A phenylalanine on a beta strand, with a leucine two positions along, gives this site on the endoribonuclease YbeY a hydrophobic patch among polar and charged neighbours. The target comes from an unclassified Parcubacteria group bacterium, and the binder is a nanobody.

Target sequence: MTAFRNLTKQKPPVLAWQKLKNYVLGGKYELSLVLAGDRLLKNLNKRYRKKNKSADILSFSLSKNQGEIFINLKRCRRDLAFFYIHGLLHLKGLSHGVKMKNKEEAIMKKFGIKNYGK

Starting nanobody: QVQLQESGGGLVQAGGSLRLSCAASGRTFSINIMGWFRQAPGTEREFVAAIRKILGNTYYADSVKGRFTISIDKAKNTVYLQMNSLKPEDTAVYYCAAYVGPTTRGGADYWGQGTQVTVSS

Backbone model:
């Protein structure tokens, strides 16, 4: 199940949110997905990393079957599917590297998703 | 840097209620999420509930949905777990947990020492 919150004034793009979550994390995984703007992501990033800038995406793994993804919709709209898949793979336990990049590309290909810039 | 102190555990009959408390001290400004795990003898520690401190988002394990409610007093950095309609299978040591930053490994950064909850038939 995916709990979805849009804290922005923008409509979220149409995307296979639940299907992608189920494919990467499994059907029993409970995800909280929050679309937000620069202010929230900057505050979350600053309190955690003491950086005075917004992040594109932040993930919080609460348990084996519970997690959160925060995506900056303003910064990530064009590549939203990529950032979402990236966050899902982080919650699955992957680190940045070749394995993660290969899985990102395979999932995007499987779901017919193009990466328009970045 | 963060210390967690649980209280409120005890013995209760099935169908009864208990309220657990957990006060955080130390560098509490760094805490993003507070929550509860539990562990029965011979089992792995399992997630029960969590609450995101500022936004108030709540999360529950399926086994406790509708029966347990998590809440927080942000000024006191104290989280509460109201446990209603208790069942014998809720018997466990309940651990308070605090999450500081983003992680890819599930599980909290800080833990309390635990409080025993025993539910008898």
């Amino acid at each position: 199940m995916t709990a979805f919150r849009n804290l922005t004034k923008q409509k979220p793009p149409v995307l296979a949110w639940q299907k992608l979550k189920n494919y990467v994390l499994g059907g029993k995984y409970e995800l909280s997905l929050v679309l937000a703007g620069d202010r929230l992501l900057k505050n979350l990033n600053k309190r955690y990393r003491k950086k005075n800038k917004s992040a594109d995406i932040l993930s919080f793994s609460l348990s084996k079957n519970q997690g959160e993804i925060f995506i900056n919709l303003k910064r990530c709209r064009r590549d939203l599917a990529f950032f979402y898949i990236h966050g899902l793979l982080h919650l699955k336990g992957l680190s940045h590297g070749v394995k993660m990049k290969n899985k990102e590309e395979a999932i995007m290909k499987k779901f017919g998703i193009k990466n328009y810039g970045k | 840097q963060v210390q967690l102190q649980e209280s409120g555990g005890g013995l209760v009959q099935a169908g009864g209620s208990l309220r657990l408390s957990c006060a955080a001290s130390g560098r509490t400004f760094s805490i993003n999420i507070m929550g509860w795990f539990r562990q029965a003898p011979g089992t792995e520690r399992e997630f029960v509930a969590a609450i995101r401190k500022i936004l108030g988002n709540t999360y529950y394990a399926d086994s406790v949905k509708g029966r347990f409610t998590i809440s927080i007093d942000k000024a006191k950095n104290t989280v509460y777990l109201q446990m209603n309609s208790l069942k014998p299978e809720d018997t466990a040591v309940y651990y308070c947990a605090a999450y500081v930053g983003p992680t890819t490994r599930g599980g909290a950064d800080y833990w309390g020492q635990g409080t025993q909850v025993t539910v008898s038939s």

Both chains are numbered sequentially, without an antibody numbering scheme. Every structure and outcome here is a model's prediction, and none has been checked by experiment.

The phenylalanine is the target's F60, and the leucine its L62. The nanobody's three binding loops, CDR1, CDR2 and CDR3, gather around them. Each round makes one or more replacements in the current lead, the best design up to that point.

## Round 1: T104->F

The binder's T104, in CDR3, rests against the target's H90. What does T104->F, which puts an aromatic ring there, do to the design?

It scores far below the starting nanobody and is dropped. The variant cannot be placed on the target with confidence, so its contacts are unknown. A ring may need more room than this arrangement of the loop offers.

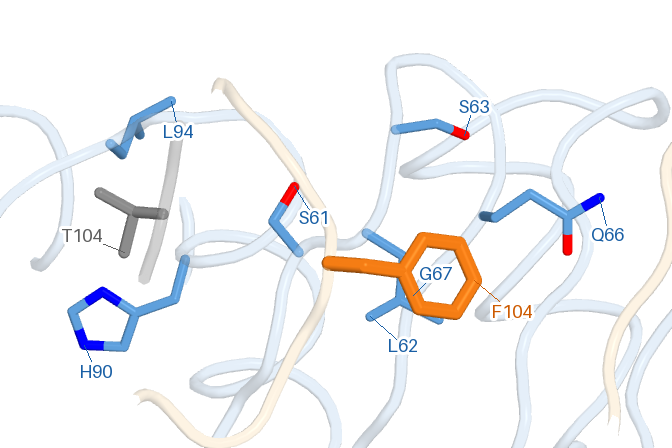
T104->F laid onto the earlier design's pose, with the old side chain gray, the new one orange and target residues, including L62, S63 and H90, blue. In every panel, a dashed line is a polar contact in that particular model; the discussion ignores those that don't recur across predictions.

## Round 2: N57->S

In CDR2, the binder's N57 hydrogen-bonds to the target's R5. How does the shorter polar side chain of N57->S compare?

The replacement is predicted to improve binding, and the variant becomes the current lead. Serine only grazes R5 in this model, and a salt bridge from the binder's E44 to the target's K64 disappears. These contacts do not explain the gain.

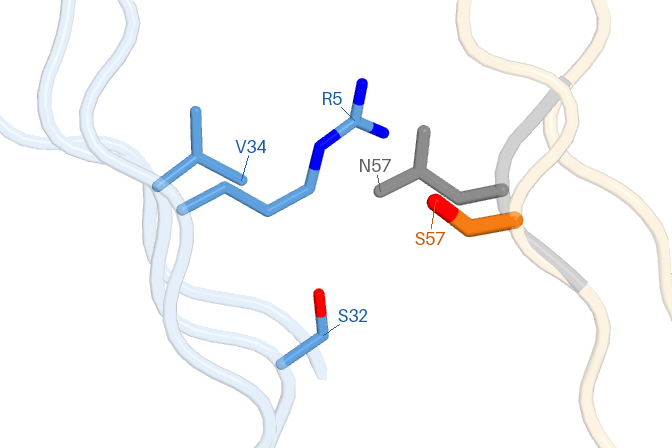
N57->S near the target's R5, S32 and V34.

## Round 3: I31->L

The binder's I31, in CDR1, brushes the target's R47. Does it matter if I31->L moves the side chain's branch one carbon outward?

The variant scores about level with the current lead, which stays. Leucine makes no consistent contact with the target, so this position probably lies too far out for its shape to count.

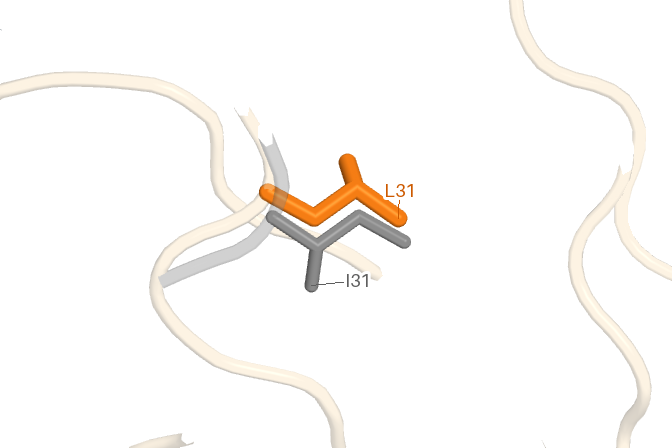
I31->L, with no target residue close enough to be drawn.

## Round 4: Y99->Q

In CDR3, the binder's Y99 lies against the target's L62 and hydrogen-bonds to its backbone. What follows from Y99->Q, which trades the ring for an amide?

Predicted binding is severely impaired, and tyrosine stays. No reliable pose emerges. Glutamine can form hydrogen bonds, but it probably lacks the reach and broad face that let tyrosine engage both the backbone and the side chain of L62.

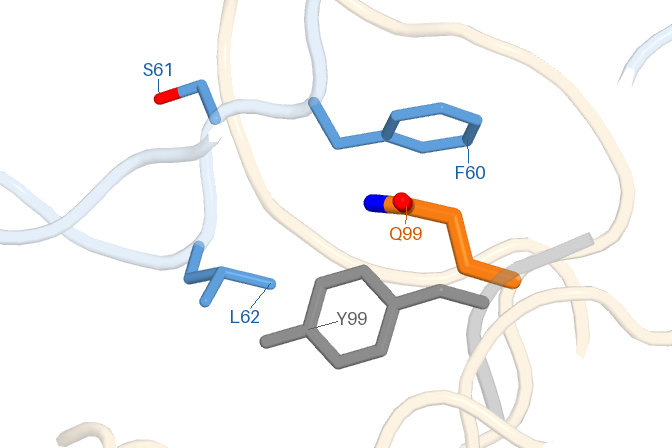
Y99->Q beside the target's F60, S61 and L62.

## Round 5: T104->F

The binder's T104 still contacts the target's H90. How does T104->F fare in a lead that now carries S57?

It scores far below the current lead and is discarded, again without a trustworthy pose. The change in CDR2 appears to do nothing to accommodate a ring in CDR3.

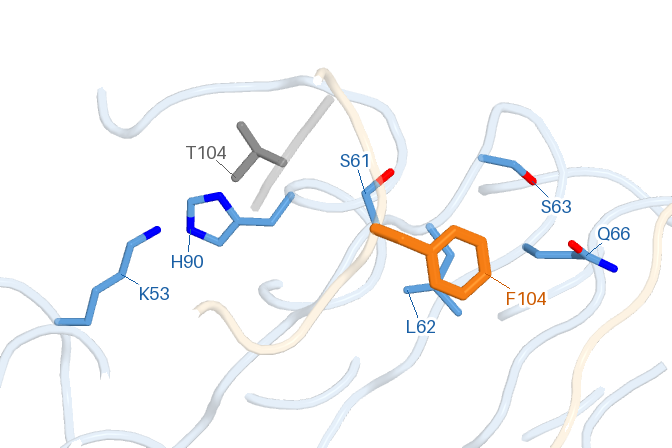
T104->F laid onto the earlier design's pose, near the target's S61, L62, S63 and H90.

## Round 6: G106->K

The backbone of the binder's G106, in CDR3, hydrogen-bonds to the target's S61. What happens when G106->K adds a long, positively charged side chain?

The design falls far below the current lead, so glycine remains. Its placement on the target is uncertain. Glycine permits close approaches and backbone angles that other residues resist, and the loop may need either to lie along this strand.

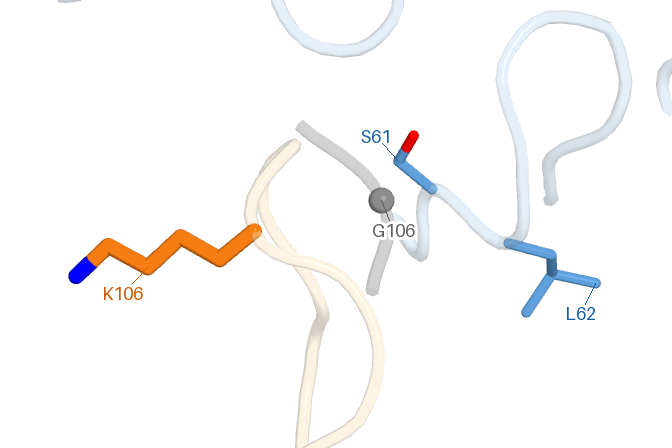
G106->K laid onto the earlier design's pose, beside the target's S61 and L62.

## Round 7: I31->L, N32->D and V100->N

In the binder's CDR1, I31 brushes the target's R47 and N32 sits against its F60. The binder's V100, in CDR3, lightly touches the target's R47 and Y48. What is the combined effect of I31->L, N32->D and V100->N?

Together they score above the current lead, and all three are carried forward. The new contacts are faint: L31 with the target's R47, D32 with its L44 and R47, and N100 with its Y48. Elsewhere, the binder's I54 settles against the target's L40, while binder residues I33 and P102 lose touch with the target's F60 and L58, respectively.

A negative charge near R47 could help, but no single replacement can take the credit. I31->L alone made little difference earlier.

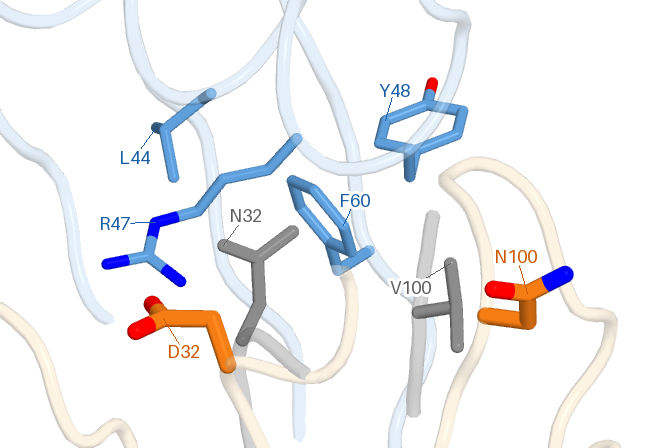
N32->D and V100->N near the target's L44, R47, Y48 and F60.

## Round 8: Y59->K

The binder's Y59, in CDR2, lies across the target's S32, L62 and E68 and hydrogen-bonds to E68. How does Y59->K, a positive charge near that glutamate, perform?

It is predicted to impair binding greatly and is not kept. Lysine forms no salt bridge with E68. It hydrogen-bonds instead to the target's S32, Q66 and E30 backbone, and leans on L62 and Q66. The binder also loses I54's contact with the target's L40 and two hydrogen bonds: Y60's to the target's Q66, and one that S57 has by now formed with its R5. The flat ring probably seats CDR2 in a way a flexible chain cannot.

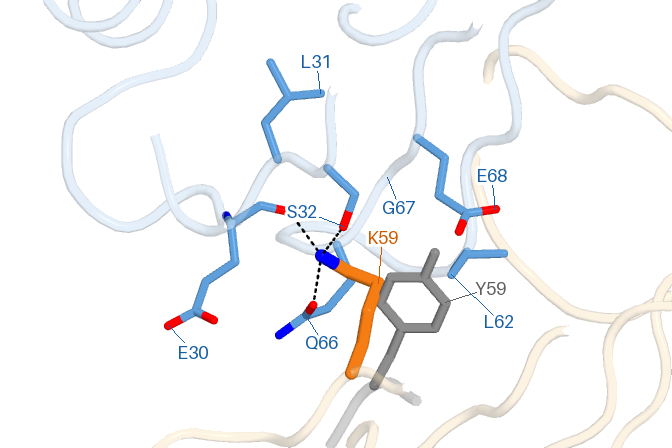
Y59->K among the target's E30, S32, L62, Q66 and E68.

## Round 9: I33->L

In CDR1, the binder's I33 now touches the target's L62 but not F60. What comes of I33->L, which changes shape without changing size?

This variant scores above the current lead and takes its place. Leucine meets both F60 and L62, and its backbone hydrogen-bonds to the target's Y48. Moving the branch away from the backbone may let the loop sit more comfortably over the hydrophobic patch.

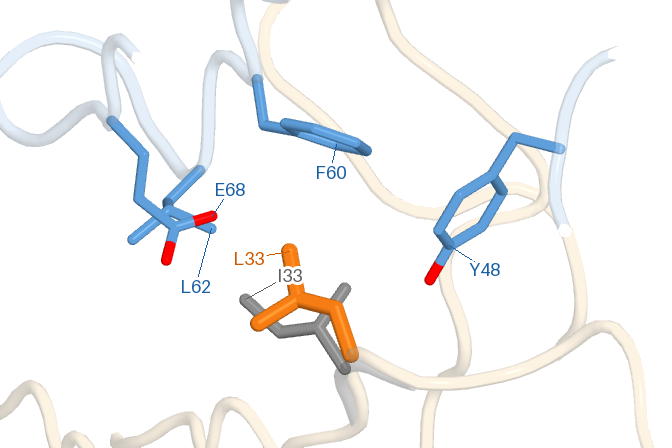
I33->L near the target's Y48, F60, L62 and E68.

## Round 10: L33->Y

The binder's L33 spans the target's F60 and L62, with a backbone hydrogen bond to its Y48. How does the design respond to L33->Y, a larger side chain with a polar tip?

A large loss of binding is predicted, and leucine stays. The model finds no dependable pose. Tyrosine may be too bulky here, or its hydroxyl may be poorly placed.

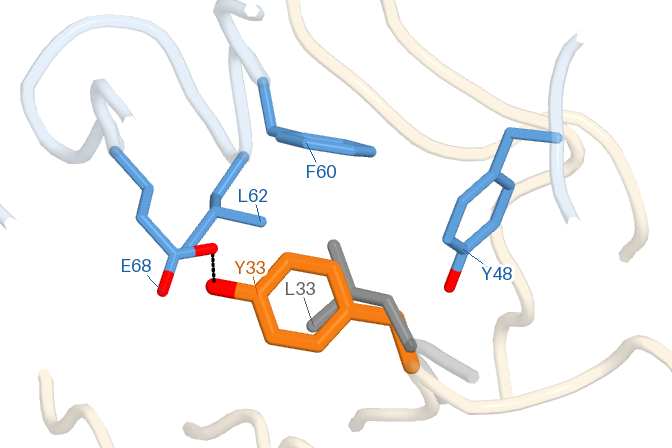
L33->Y near the target's Y48, F60, L62 and E68.

## Round 11: L33->F

L33->F starts from the same binder leucine, in contact with the target's Y48, F60 and L62. What does a ring without the hydroxyl do?

It too scores far below the current lead and is set aside. Phenylalanine retains only the L62 contact. Since both rings fare badly, bulk or shape is a likelier obstacle than the hydroxyl.

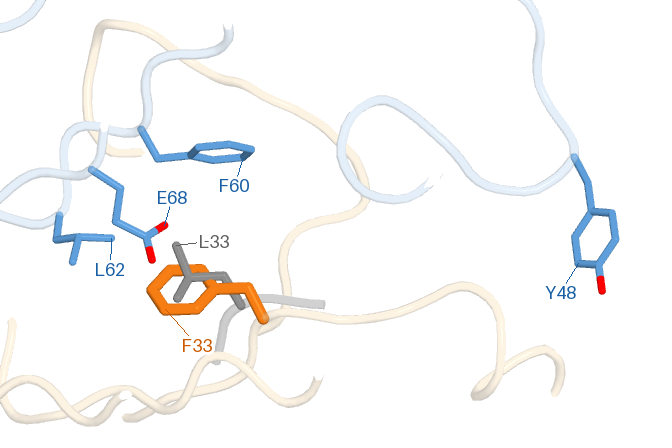
L33->F near the target's Y48, F60, L62 and E68.

## Round 12: L33->P

L33->P replaces that leucine, which touches the target's Y48, F60 and L62, with a compact residue that restricts the backbone. Where does this leave the design?

Predicted binding is essentially unchanged, and the current lead stands. Proline touches only L62, and the binder's R52 loses contact with the target's F70. Phenylalanine kept the same lone contact and did far worse, so contacts alone do not explain these results. Excess bulk seems to cost more here than an incomplete fit.

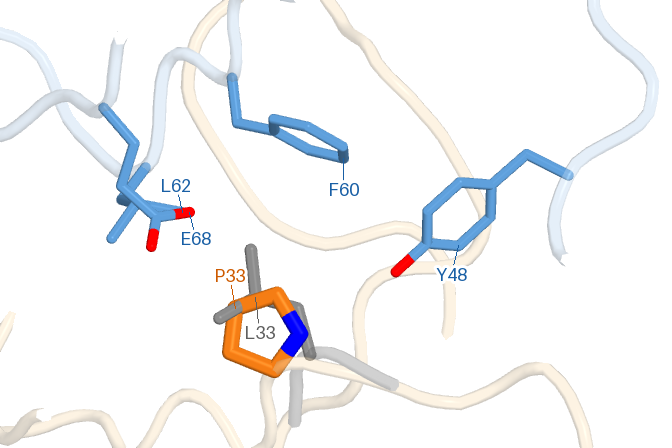
L33->P near the target's Y48, F60, L62 and E68.

## Round 13: D32->W

In the current lead, the binder's D32 nestles against the target's Y48 and hydrogen-bonds to it through the backbone. What is the effect of D32->W, which brings a large ring system next to that tyrosine?

The variant scores far below the current lead and is abandoned. With no credible pose, the cause is uncertain: tryptophan may crowd the target's helix, and it removes a negative charge near the target's R47.

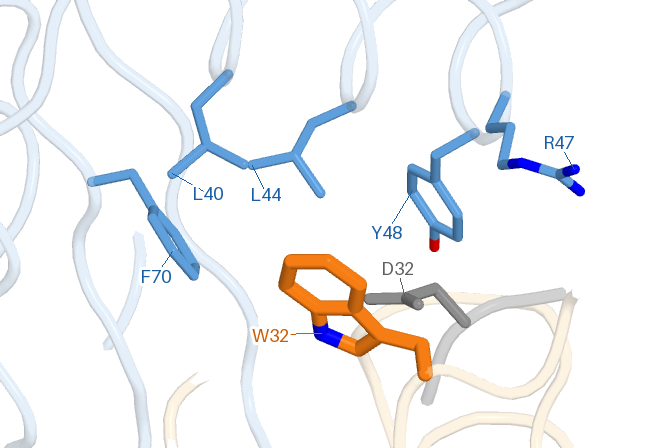
D32->W near the target's L40, L44, R47, Y48 and F70.

## Round 14: N100->Q

The binder's N100, in CDR3, just reaches the target's Y48. Does lengthening it by one carbon, N100->Q, make a difference?

The two designs score about the same, and asparagine is retained. Glutamine's contact with Y48 is equally slight, suggesting that either amide suits this peripheral position.

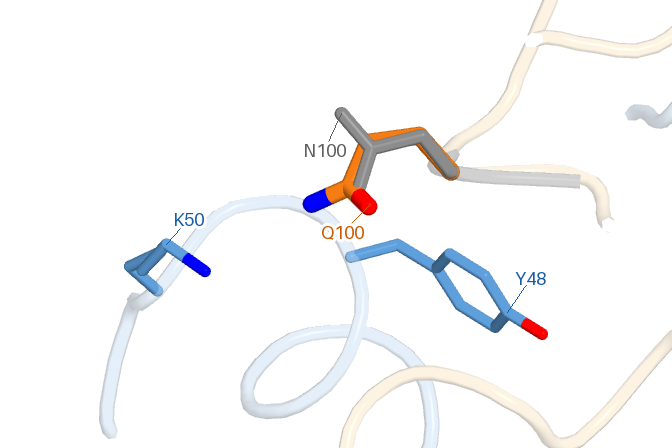
N100->Q near the target's Y48 and K50.

## Round 15: D32->I

D32->I returns to the binder's aspartate, which lies against the target's Y48 and bonds to it through the backbone. How does a medium-sized hydrophobic residue fare there?

The replacement is predicted to impair binding sharply, so aspartate stays. No pose can be trusted. Asparagine and aspartate have both served here, while tryptophan and isoleucine score poorly, which suggests a preference for a small polar side chain.

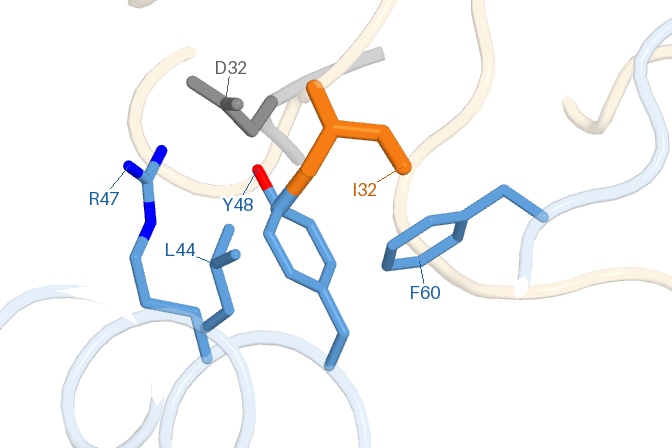
D32->I near the target's L44, R47, Y48 and F60.

## Round 16: L55->V, T104->F and R105->L

The binder's L55, in CDR2, contacts the target's V34 and F70. In its CDR3, T104 meets the target's H90 and R105 skims the target's S61. What results from combining L55->V, T104->F and R105->L?

The combination scores below the current lead and is not adopted. The nanobody shifts on the target: V55 now touches the target's L40 and F70, while F104 and L105 both lie against its L62 and S63. The binder's S30 and D32 gain contacts with the target's R47, and D32 a hydrogen bond to its Y48. However, the binder's L33 leaves the target's F60 and L62, and its F47 leaves the target's S63.

A ring at 104 can thus be housed in this altered pose, perhaps at the expense of CDR1's hold on the hydrophobic patch. The three replacements' effects cannot be separated.

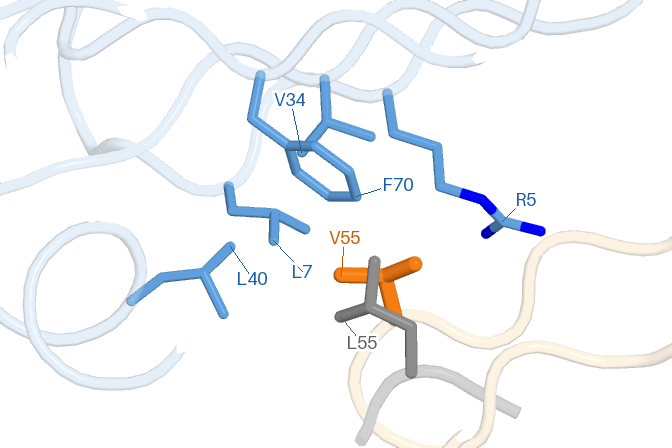
L55->V near the target's V34, L40 and F70.

## The design and its target

The best design is the lead from round 9, carrying I31->L, N32->D, I33->L, N57->S and V100->N. It scores far above the starting nanobody, and its predicted interface is moderately confident.

Its sequence: QVQLQESGGGLVQAGGSLRLSCAASGRTFSLDLMGWFRQAPGTEREFVAAIRKILGSTYYADSVKGRFTISIDKAKNTVYLQMNSLKPEDTAVYYCAAYNGPTTRGGADYWGQGTQVTVSS

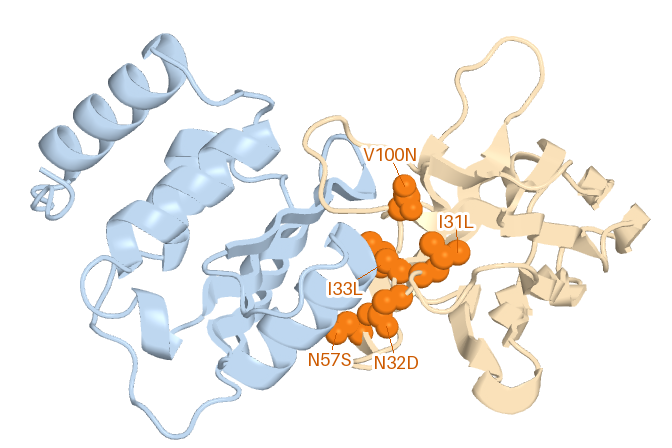
The whole final complex, with the target pale blue, the binder pale orange and side chains that differ from the start as orange spheres.

The predictions favor a binder that covers the target's F60 and L62 closely without crowding them. Binder position 33 suits leucine and tolerates proline, while position 32, beside the target's Y48, suits a small polar residue. Tyrosines at binder positions 59 and 99 each combine contact with L62 and hydrogen bonding, the first to the target's S32 and E68, the second to the L62 backbone.

In CDR3, the models favor keeping T104 against the target's H90 and G106 against its S61, alongside backbone hydrogen bonds from the binder's T103 to the target's S59 and S61. In CDR2, serine is preferred to asparagine near the target's R5. The binder's R52 pairs with the target's E68, and its I54 and L55 cover the target's L40, V34 and F70, though none of these three was replaced on its own. Binder positions 31 and 100 accept conservative changes.

The predictions argue against aromatic rings at binder positions 32, 33 and 104, isoleucine at 32, lysine at 106, and trading the tyrosines at 59 and 99 for flexible polar chains.